# Binding an exposed strand and its neighboring loop with a nanobody

An exposed strand offers backbone hydrogen bonds, but water satisfies them already. A binder must replace that water while accommodating the oily and polar side chains nearby. This is the problem posed by our target, a gamma-butyrobetaine hydroxylase-like N-terminal domain-containing protein from Pseudomonadota. All structures and binding effects here are computed, not measured.

Target sequence: MIPENIILSENKKELTLEYGATKSVMSAEFLRVNSPSAEVKGHSPAQKKTVSGKRAVSINSIELVGNYAIKLIFDDGHATGIYTWQYLKELFNGKDKIWKEYITELRKKGLNRD

Starting nanobody: QVQLVESGGGMVQPGGSLRLSCAASGFTFSDYWISWVRRAPGKGPEWVSDINKDGSRSWYADSVKGRFTISRDNAKNTLYLQMNSLKPEDTALYYCARYELRRRILRWHWGQGTQVTVSS

In silico complex, binder last:
Amino acid sequence: MIPENIILSENKKELTLEYGATKSVMSAEFLRVNSPSAEVKGHSPAQKKTVSGKRAVSINSIELVGNYAIKLIFDDGHATGIYTWQYLKELFNGKDKIWKEYITELRKKGLNRD
Amino acid sequence: QVQLVESGGGMVQPGGSLRLSCAASGFTFSDYWISWVRRAPGKGPEWVSDINKDGSRSWYADSVKGRFTISRDNAKNTLYLQMNSLKPEDTALYYCARYELRRRILRWHWGQGTQVTVSS
């Protein structure tokens, strides 16, 4: 499934993907803490890093990678995540569960979004 | 104005071949990656293939690898899709397409499409 439009909000804190009449809205924070980069995901599930302190992050810019993905360049300097159309769809489909698990993990590790 | 005009569709039997063309105008064709995208009846758009600016590299969806070949002729502003070993599952409206990024908005541009029908 390929989004027809991708829209970064004026304040740069929300990314909207449009699939016909269906809209997928994800926050910059959500996208940042789920970045597919090796820095965040590691090289195995056991190496996955819990990224904290990103409540205020924004997306400075979007770069197209071919026609199959985008690279998101965040205002904290993180620019190594390449988000395929499939990965973006997976993130949105699981958004509530992924977010809940993230908040739980922050709590377990004594971390927070600030 | 950006225009992409697809042609070469038709009806073929399973195992047959077709070659699709896409004529591009209104932009510098050689500056863009171009895609083939298809829409099967009752389904959303499905990515089929990409080709880079000079045509030196190409990518394919798993469902078409080994059967389809994307190519481009930048001197003629034309994109091609050679489709071999066609299956009924390949029946779709085929579009050539590119993304355009302006400020905070990334939008597909595509033509009207060309119909490919594979039936026994």

Numbering runs sequentially along each chain, without an antibody scheme. Target residues are always labeled as such; the rest belong to the binder. Each variant is compared with the parent, the best design so far.

## CDR3 along the strand, CDR1 at the loop

L106N changes a CDR3 leucine that pairs backbones with target I6 and rests against target I6 and L64. Predicted binding deteriorates sharply. No reliable bound structure emerges, but a polar amide probably suits these oily neighbors poorly.

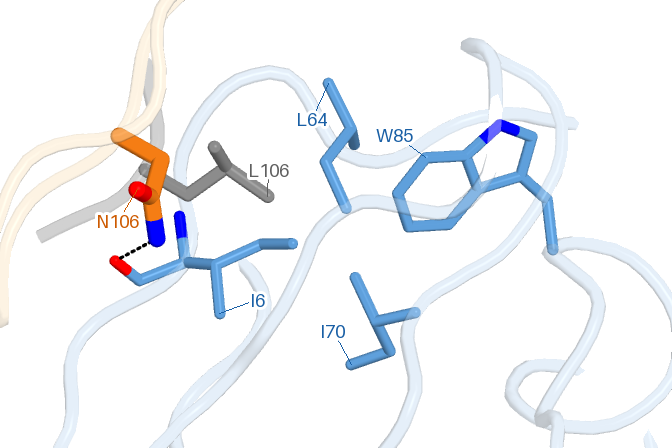
L106N beside target I6, L64, I70 and W85, with the old side chain gray, the new one orange and target residues blue. These views use one predicted model apiece and draw its polar contacts as dashes; some don't hold up in repeat predictions, and the text doesn't count them.

S35Y replaces a CDR1 serine that hydrogen-bonds to target N67. The change appears strongly unfavorable to modelled binding. The variant's placement is uncertain; plausibly, the ring needs more room than serine leaves.

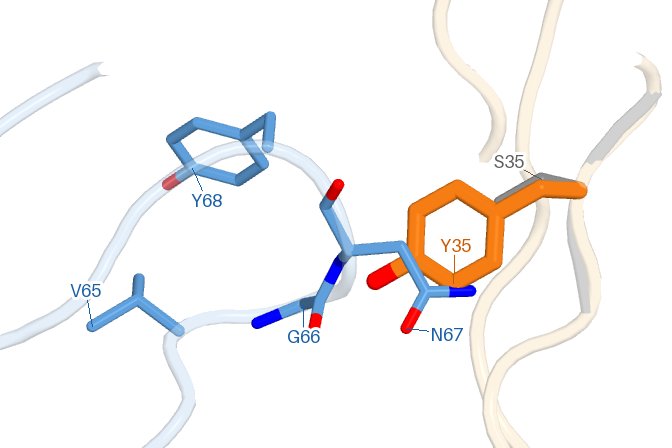
S35Y, laid onto the parent's pose, near target G66, N67 and Y68.

R104K alters a CDR3 arginine that hydrogen-bonds to the backbone of target L8 and lies along target L8, S9 and E10. With lysine in place, affinity is expected to be lower. Its contacts cannot be assigned confidently, but positive charge alone seems insufficient.

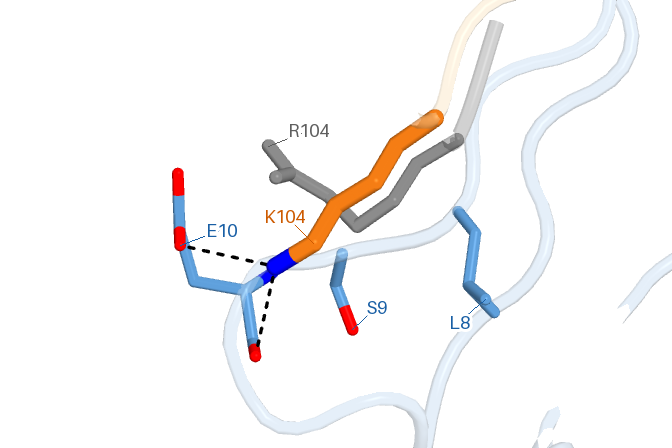
R104K beside target L8, S9 and E10.

R107N shortens a side chain that hydrogen-bonds to target N5. The computed interaction loses strength against the parent. Asparagine may fall short of that partner, though there is no dependable geometry to check.

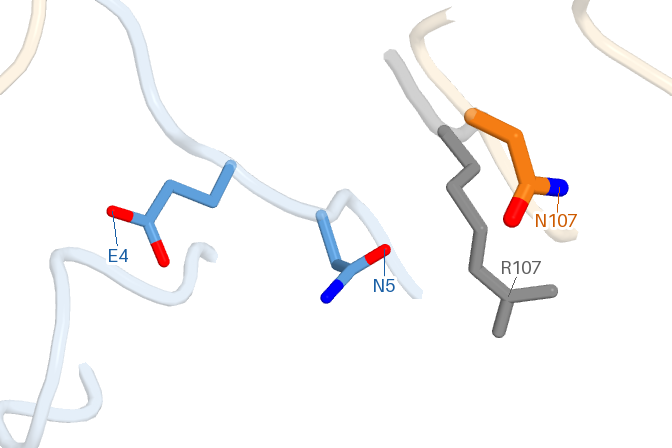
R107N near target E4 and N5.

Next is L106I, which moves the branch point of the side chain touching target I6 and L64. Predicted binding improves, and the change is kept. Isoleucine preserves the backbone bond and both contacts while also reaching target I62, suggesting that its shape fits this hydrophobic patch better.

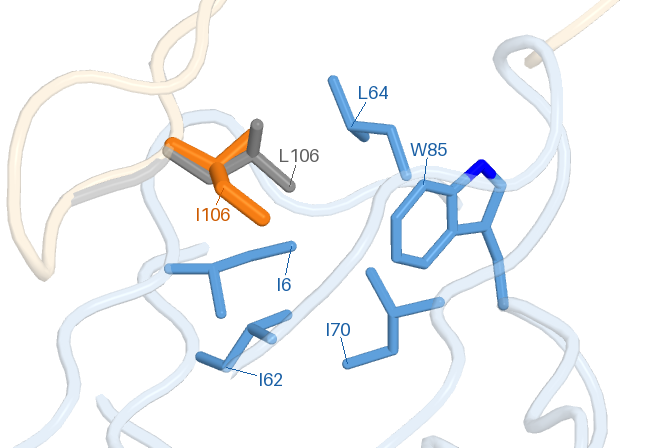
L106I among target I6, I62, L64, I70 and W85.

R104T puts a short, branched residue where arginine spans target L8 to E10. Versus the parent, this variant is predicted to bind much more weakly. Its bound arrangement is unresolved; lost reach is one possible cause.

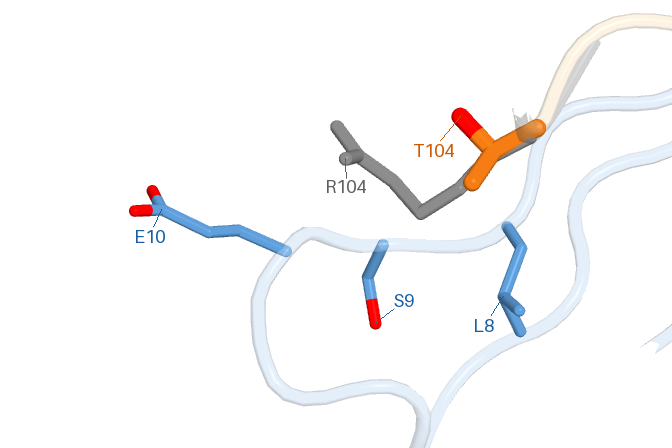
R104T beside target L8, S9 and E10.

## Around target N67

Y99A removes a CDR3 ring that touches target L64, N67 and W85 and hydrogen-bonds to the backbone of target P3. Modelled binding improves, and this variant becomes the parent.

Alanine still touches target L64, and its backbone now bonds to target N67. Elsewhere, P45 pairs backbones with target I2, W47 meets target Y68, and D50 bonds to the backbone of target N67. In exchange, I106 leaves target I62, while target E4 loses its backbone bond with W108 and its contact with W110. Removing the ring probably lets the framework and CDR2 settle closer.

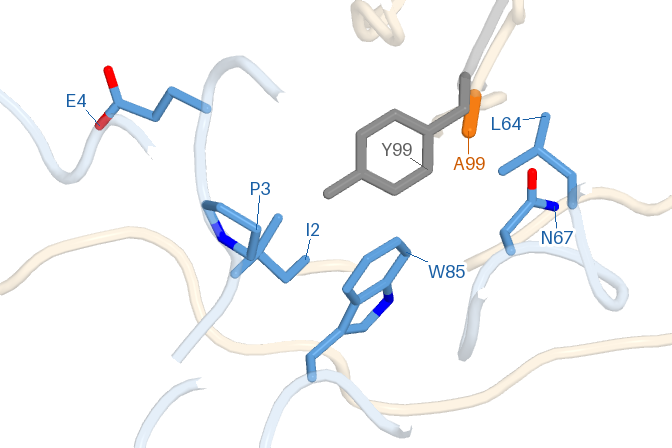
Y99A amid target P3, L64, N67 and W85.

D50A removes a CDR2 carboxylate that hydrogen-bonds to target N67 and to the backbone of target N67 and Y68. The change appears highly unfavorable to predicted binding. Alanine only grazes target N67, A99 loses its bond to that residue, and L101 leaves target L64. Aspartate likely anchors a polar network that a methyl group cannot sustain.

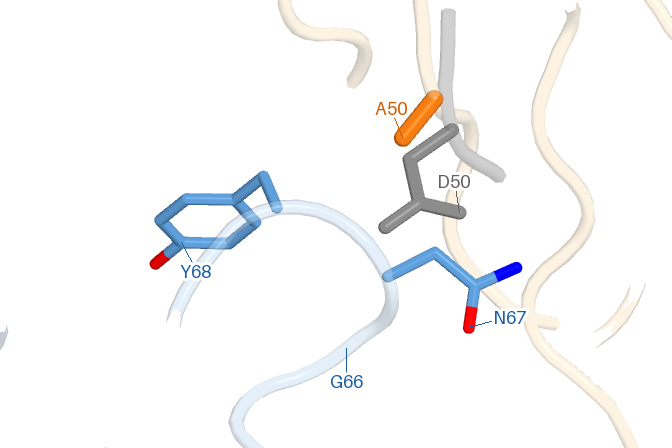
D50A near target G66, N67 and Y68.

## CDR3, the strand and the hydrophobic patch

I106H places an imidazole where isoleucine meets target I6 and L64. With histidine there, expected affinity is far lower. Those contacts and the backbone bond survive, and L101 gains target I62 and E63, but A99 loses target L64 and its bond to target N67, and W47 loses target I2. A polar ring probably fits poorly enough to disturb its neighbors.

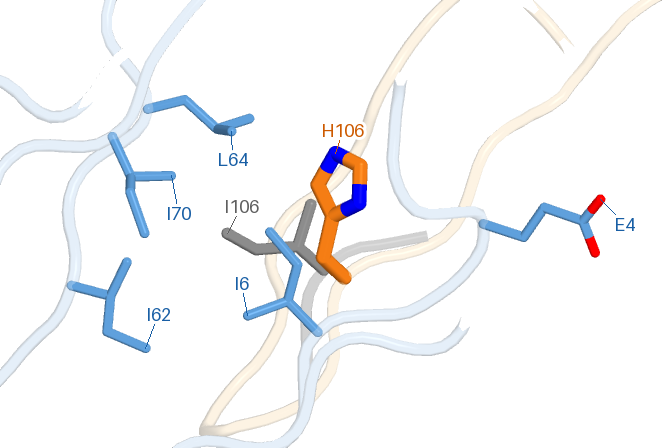
I106H among target I6, I62, L64 and I70.

R104S trims the arginine, which in this parent bonds to target L8 and forms a salt bridge with target E10. The modelled interaction loses strength. Serine retains only the backbone pairing with target L8, and I105 slips off target I7. The long side chain apparently helps secure this end of the strand.

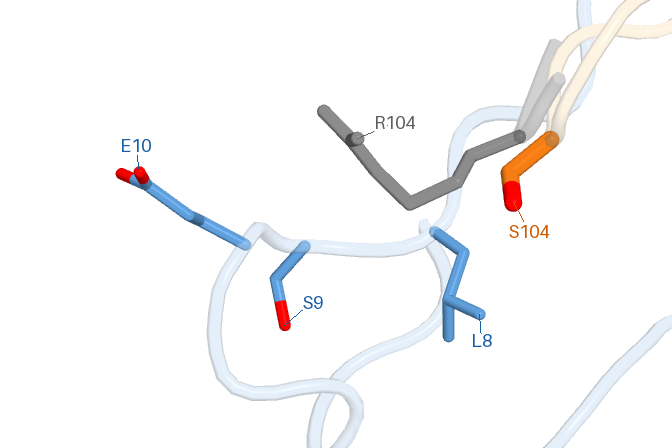
R104S beside target L8, S9 and E10.

Now consider R103G, at an arginine with no lasting target contact. Predicted binding improves, and glycine is carried forward. It makes no steady contact either; R107 regains its bond to target N5, while R104 loses the salt bridge to target E10. Glycine may ease the loop's turn, but the contacts do not clearly explain the gain.

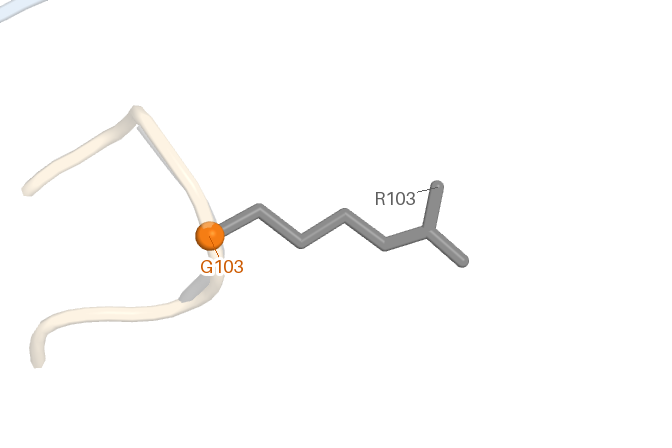
R103G, with no target residue close enough to draw.

E100F replaces a glutamate that only brushes target L64. This variant is predicted to be the stronger binder and becomes the parent. Phenylalanine touches target L64 just as lightly, S35 gains packing against target N67, and L101 loses target L64. These shifts leave the cause unclear, though an effect on CDR3 shape is possible.

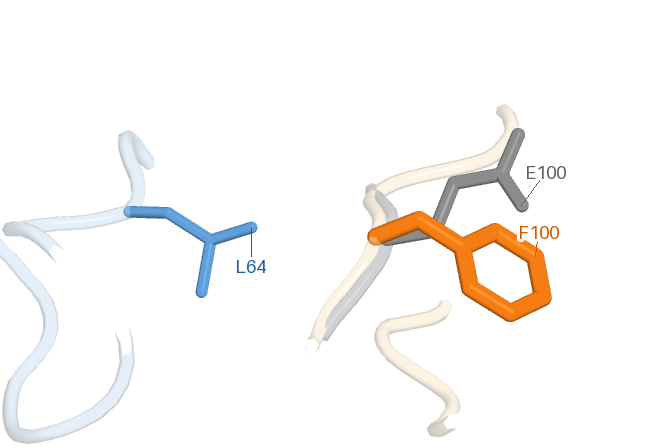
E100F near target L64.

R104H substitutes a ring for the arginine lying along target L8, S9 and E10. Computed binding deteriorates greatly. Histidine keeps the backbone pairing and packing with target L8, but loses the side-chain hydrogen bond and the contacts with target S9 and E10. Arginine's combination of length and a guanidinium tip seems hard to replace.

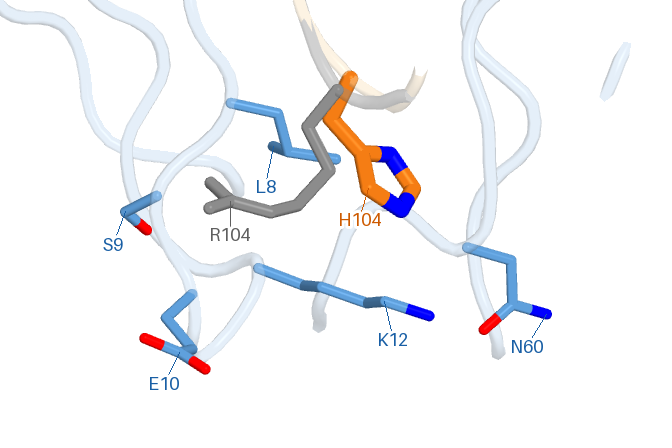
R104H near target L8, S9, E10, K12 and N60.

## The target loop and its flanks

S35I changes the serine that both touches and hydrogen-bonds to target N67. It looks very unfavorable to predicted binding. Isoleucine keeps the touch but not the bond, P45 loses packing against target I2 and E4, and W47 leaves target Y68. As with tyrosine, extra bulk probably holds the surfaces apart.

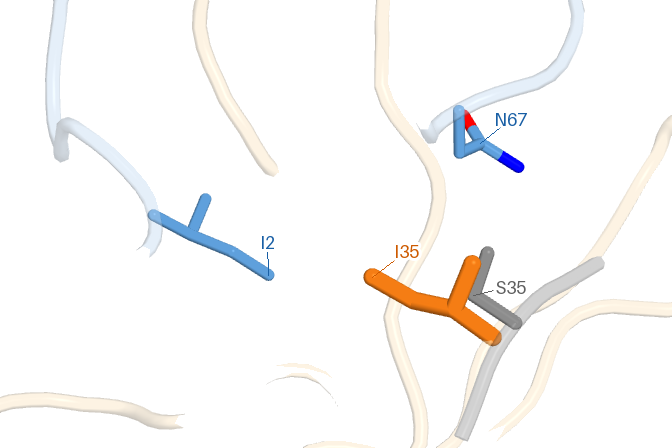
S35I near target I2 and N67.

I106W enlarges the residue resting on target I6 and L64. Once tryptophan is present, affinity is expected to be much lower. It keeps the local contacts and adds target I62, yet W33 loses its bond to target N67 and its contact with target Y68, and P45 loses packing against target I2. The indole likely displaces the binder, so reaching target I62 is no guarantee of benefit.

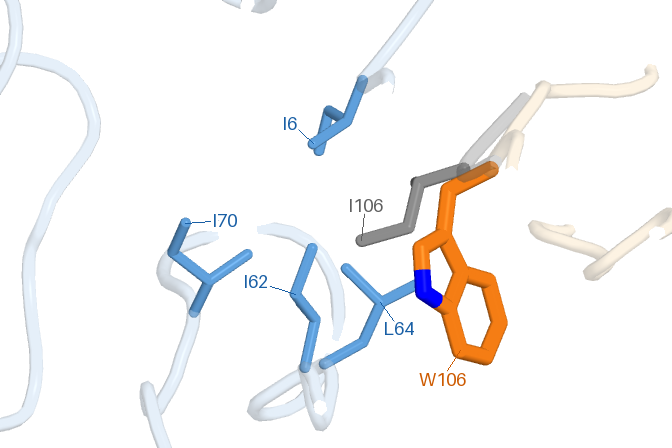
I106W among target I6, I62, L64 and I70.

R98L replaces a CDR3 arginine in marginal contact with target N67. The predicted interaction weakens against the parent. Leucine is equally marginal, and S35 loses packing against target N67. Direct contacts explain little; arginine may support the base of CDR3.

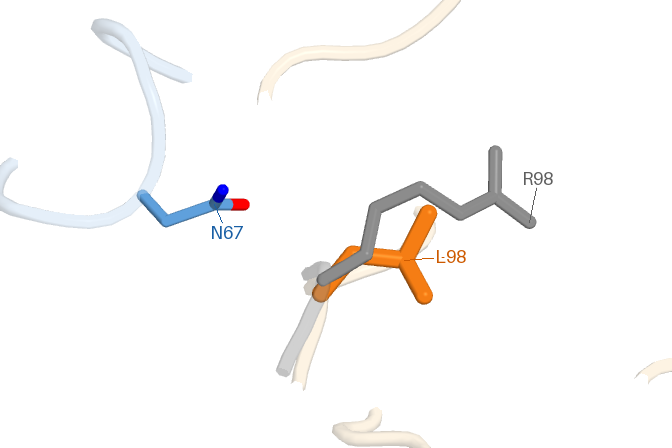
R98L near target N67.

D50E adds a methylene to the aspartate bonded to the side chain and backbone of target N67. Relative to the parent, modelled binding deteriorates. Glutamate keeps these bonds and also touches target G66, but S35 loses its bond and packing with target N67. The longer acid probably disrupts the arrangement shared with serine.

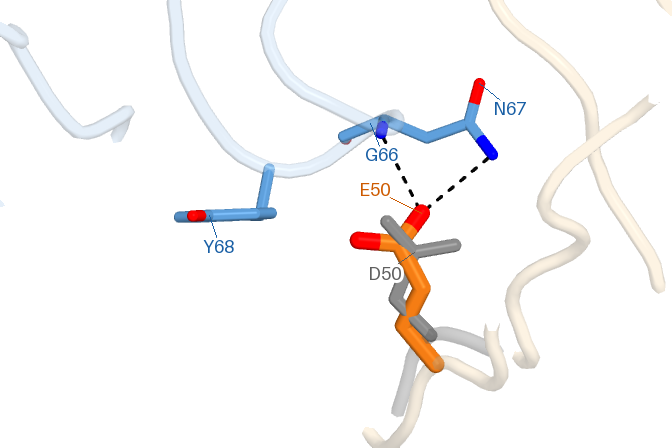
D50E near target G66, N67 and Y68.

## The whole interface

The best design carries Y99A/E100F/R103G/L106I and is predicted to bind far better than the start.

Its sequence: QVQLVESGGGMVQPGGSLRLSCAASGFTFSDYWISWVRRAPGKGPEWVSDINKDGSRSWYADSVKGRFTISRDNAKNTLYLQMNSLKPEDTALYYCARAFLRGRIIRWHWGQGTQVTVSS

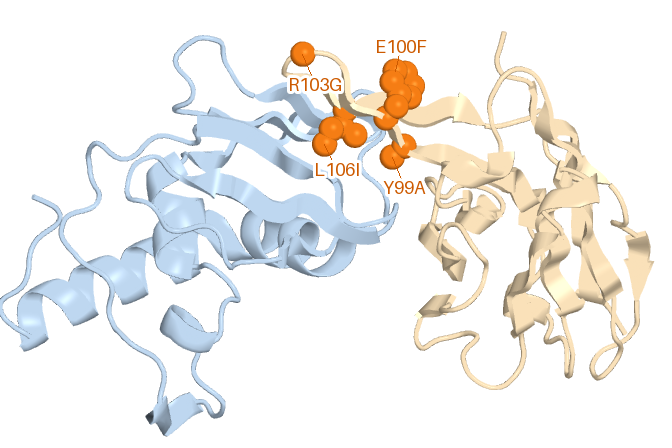
The final complex, with the target pale blue, the binder pale orange and side chains that differ from the start as orange spheres.

Along the strand, the predictions favor a CDR3 that pairs backbones with target I6 and L8. Position 106 does best with medium-sized, hydrophobic isoleucine, and poorly with polar or bulky substitutes. Arginine is preferred at 104, where it spans target L8 to E10, and over asparagine at 107, facing target N5.

Around target N67, they favor compact residues: serine at 35, aspartate at 50 and alanine at 99. Hydrophobic packing surrounds this polar center, with W33, W47 and W59 on target Y68, and V37, P45, W47 and W108 on target I2, while R39 forms a salt bridge with target E4. No variant tests those surrounding positions.

At the margins, the predictions prefer R98, F100 and G103, perhaps for their effects on loop shape. They argue against crowding target N67, stripping its hydrogen-bond partners, or accepting one added contact at the expense of the fit elsewhere.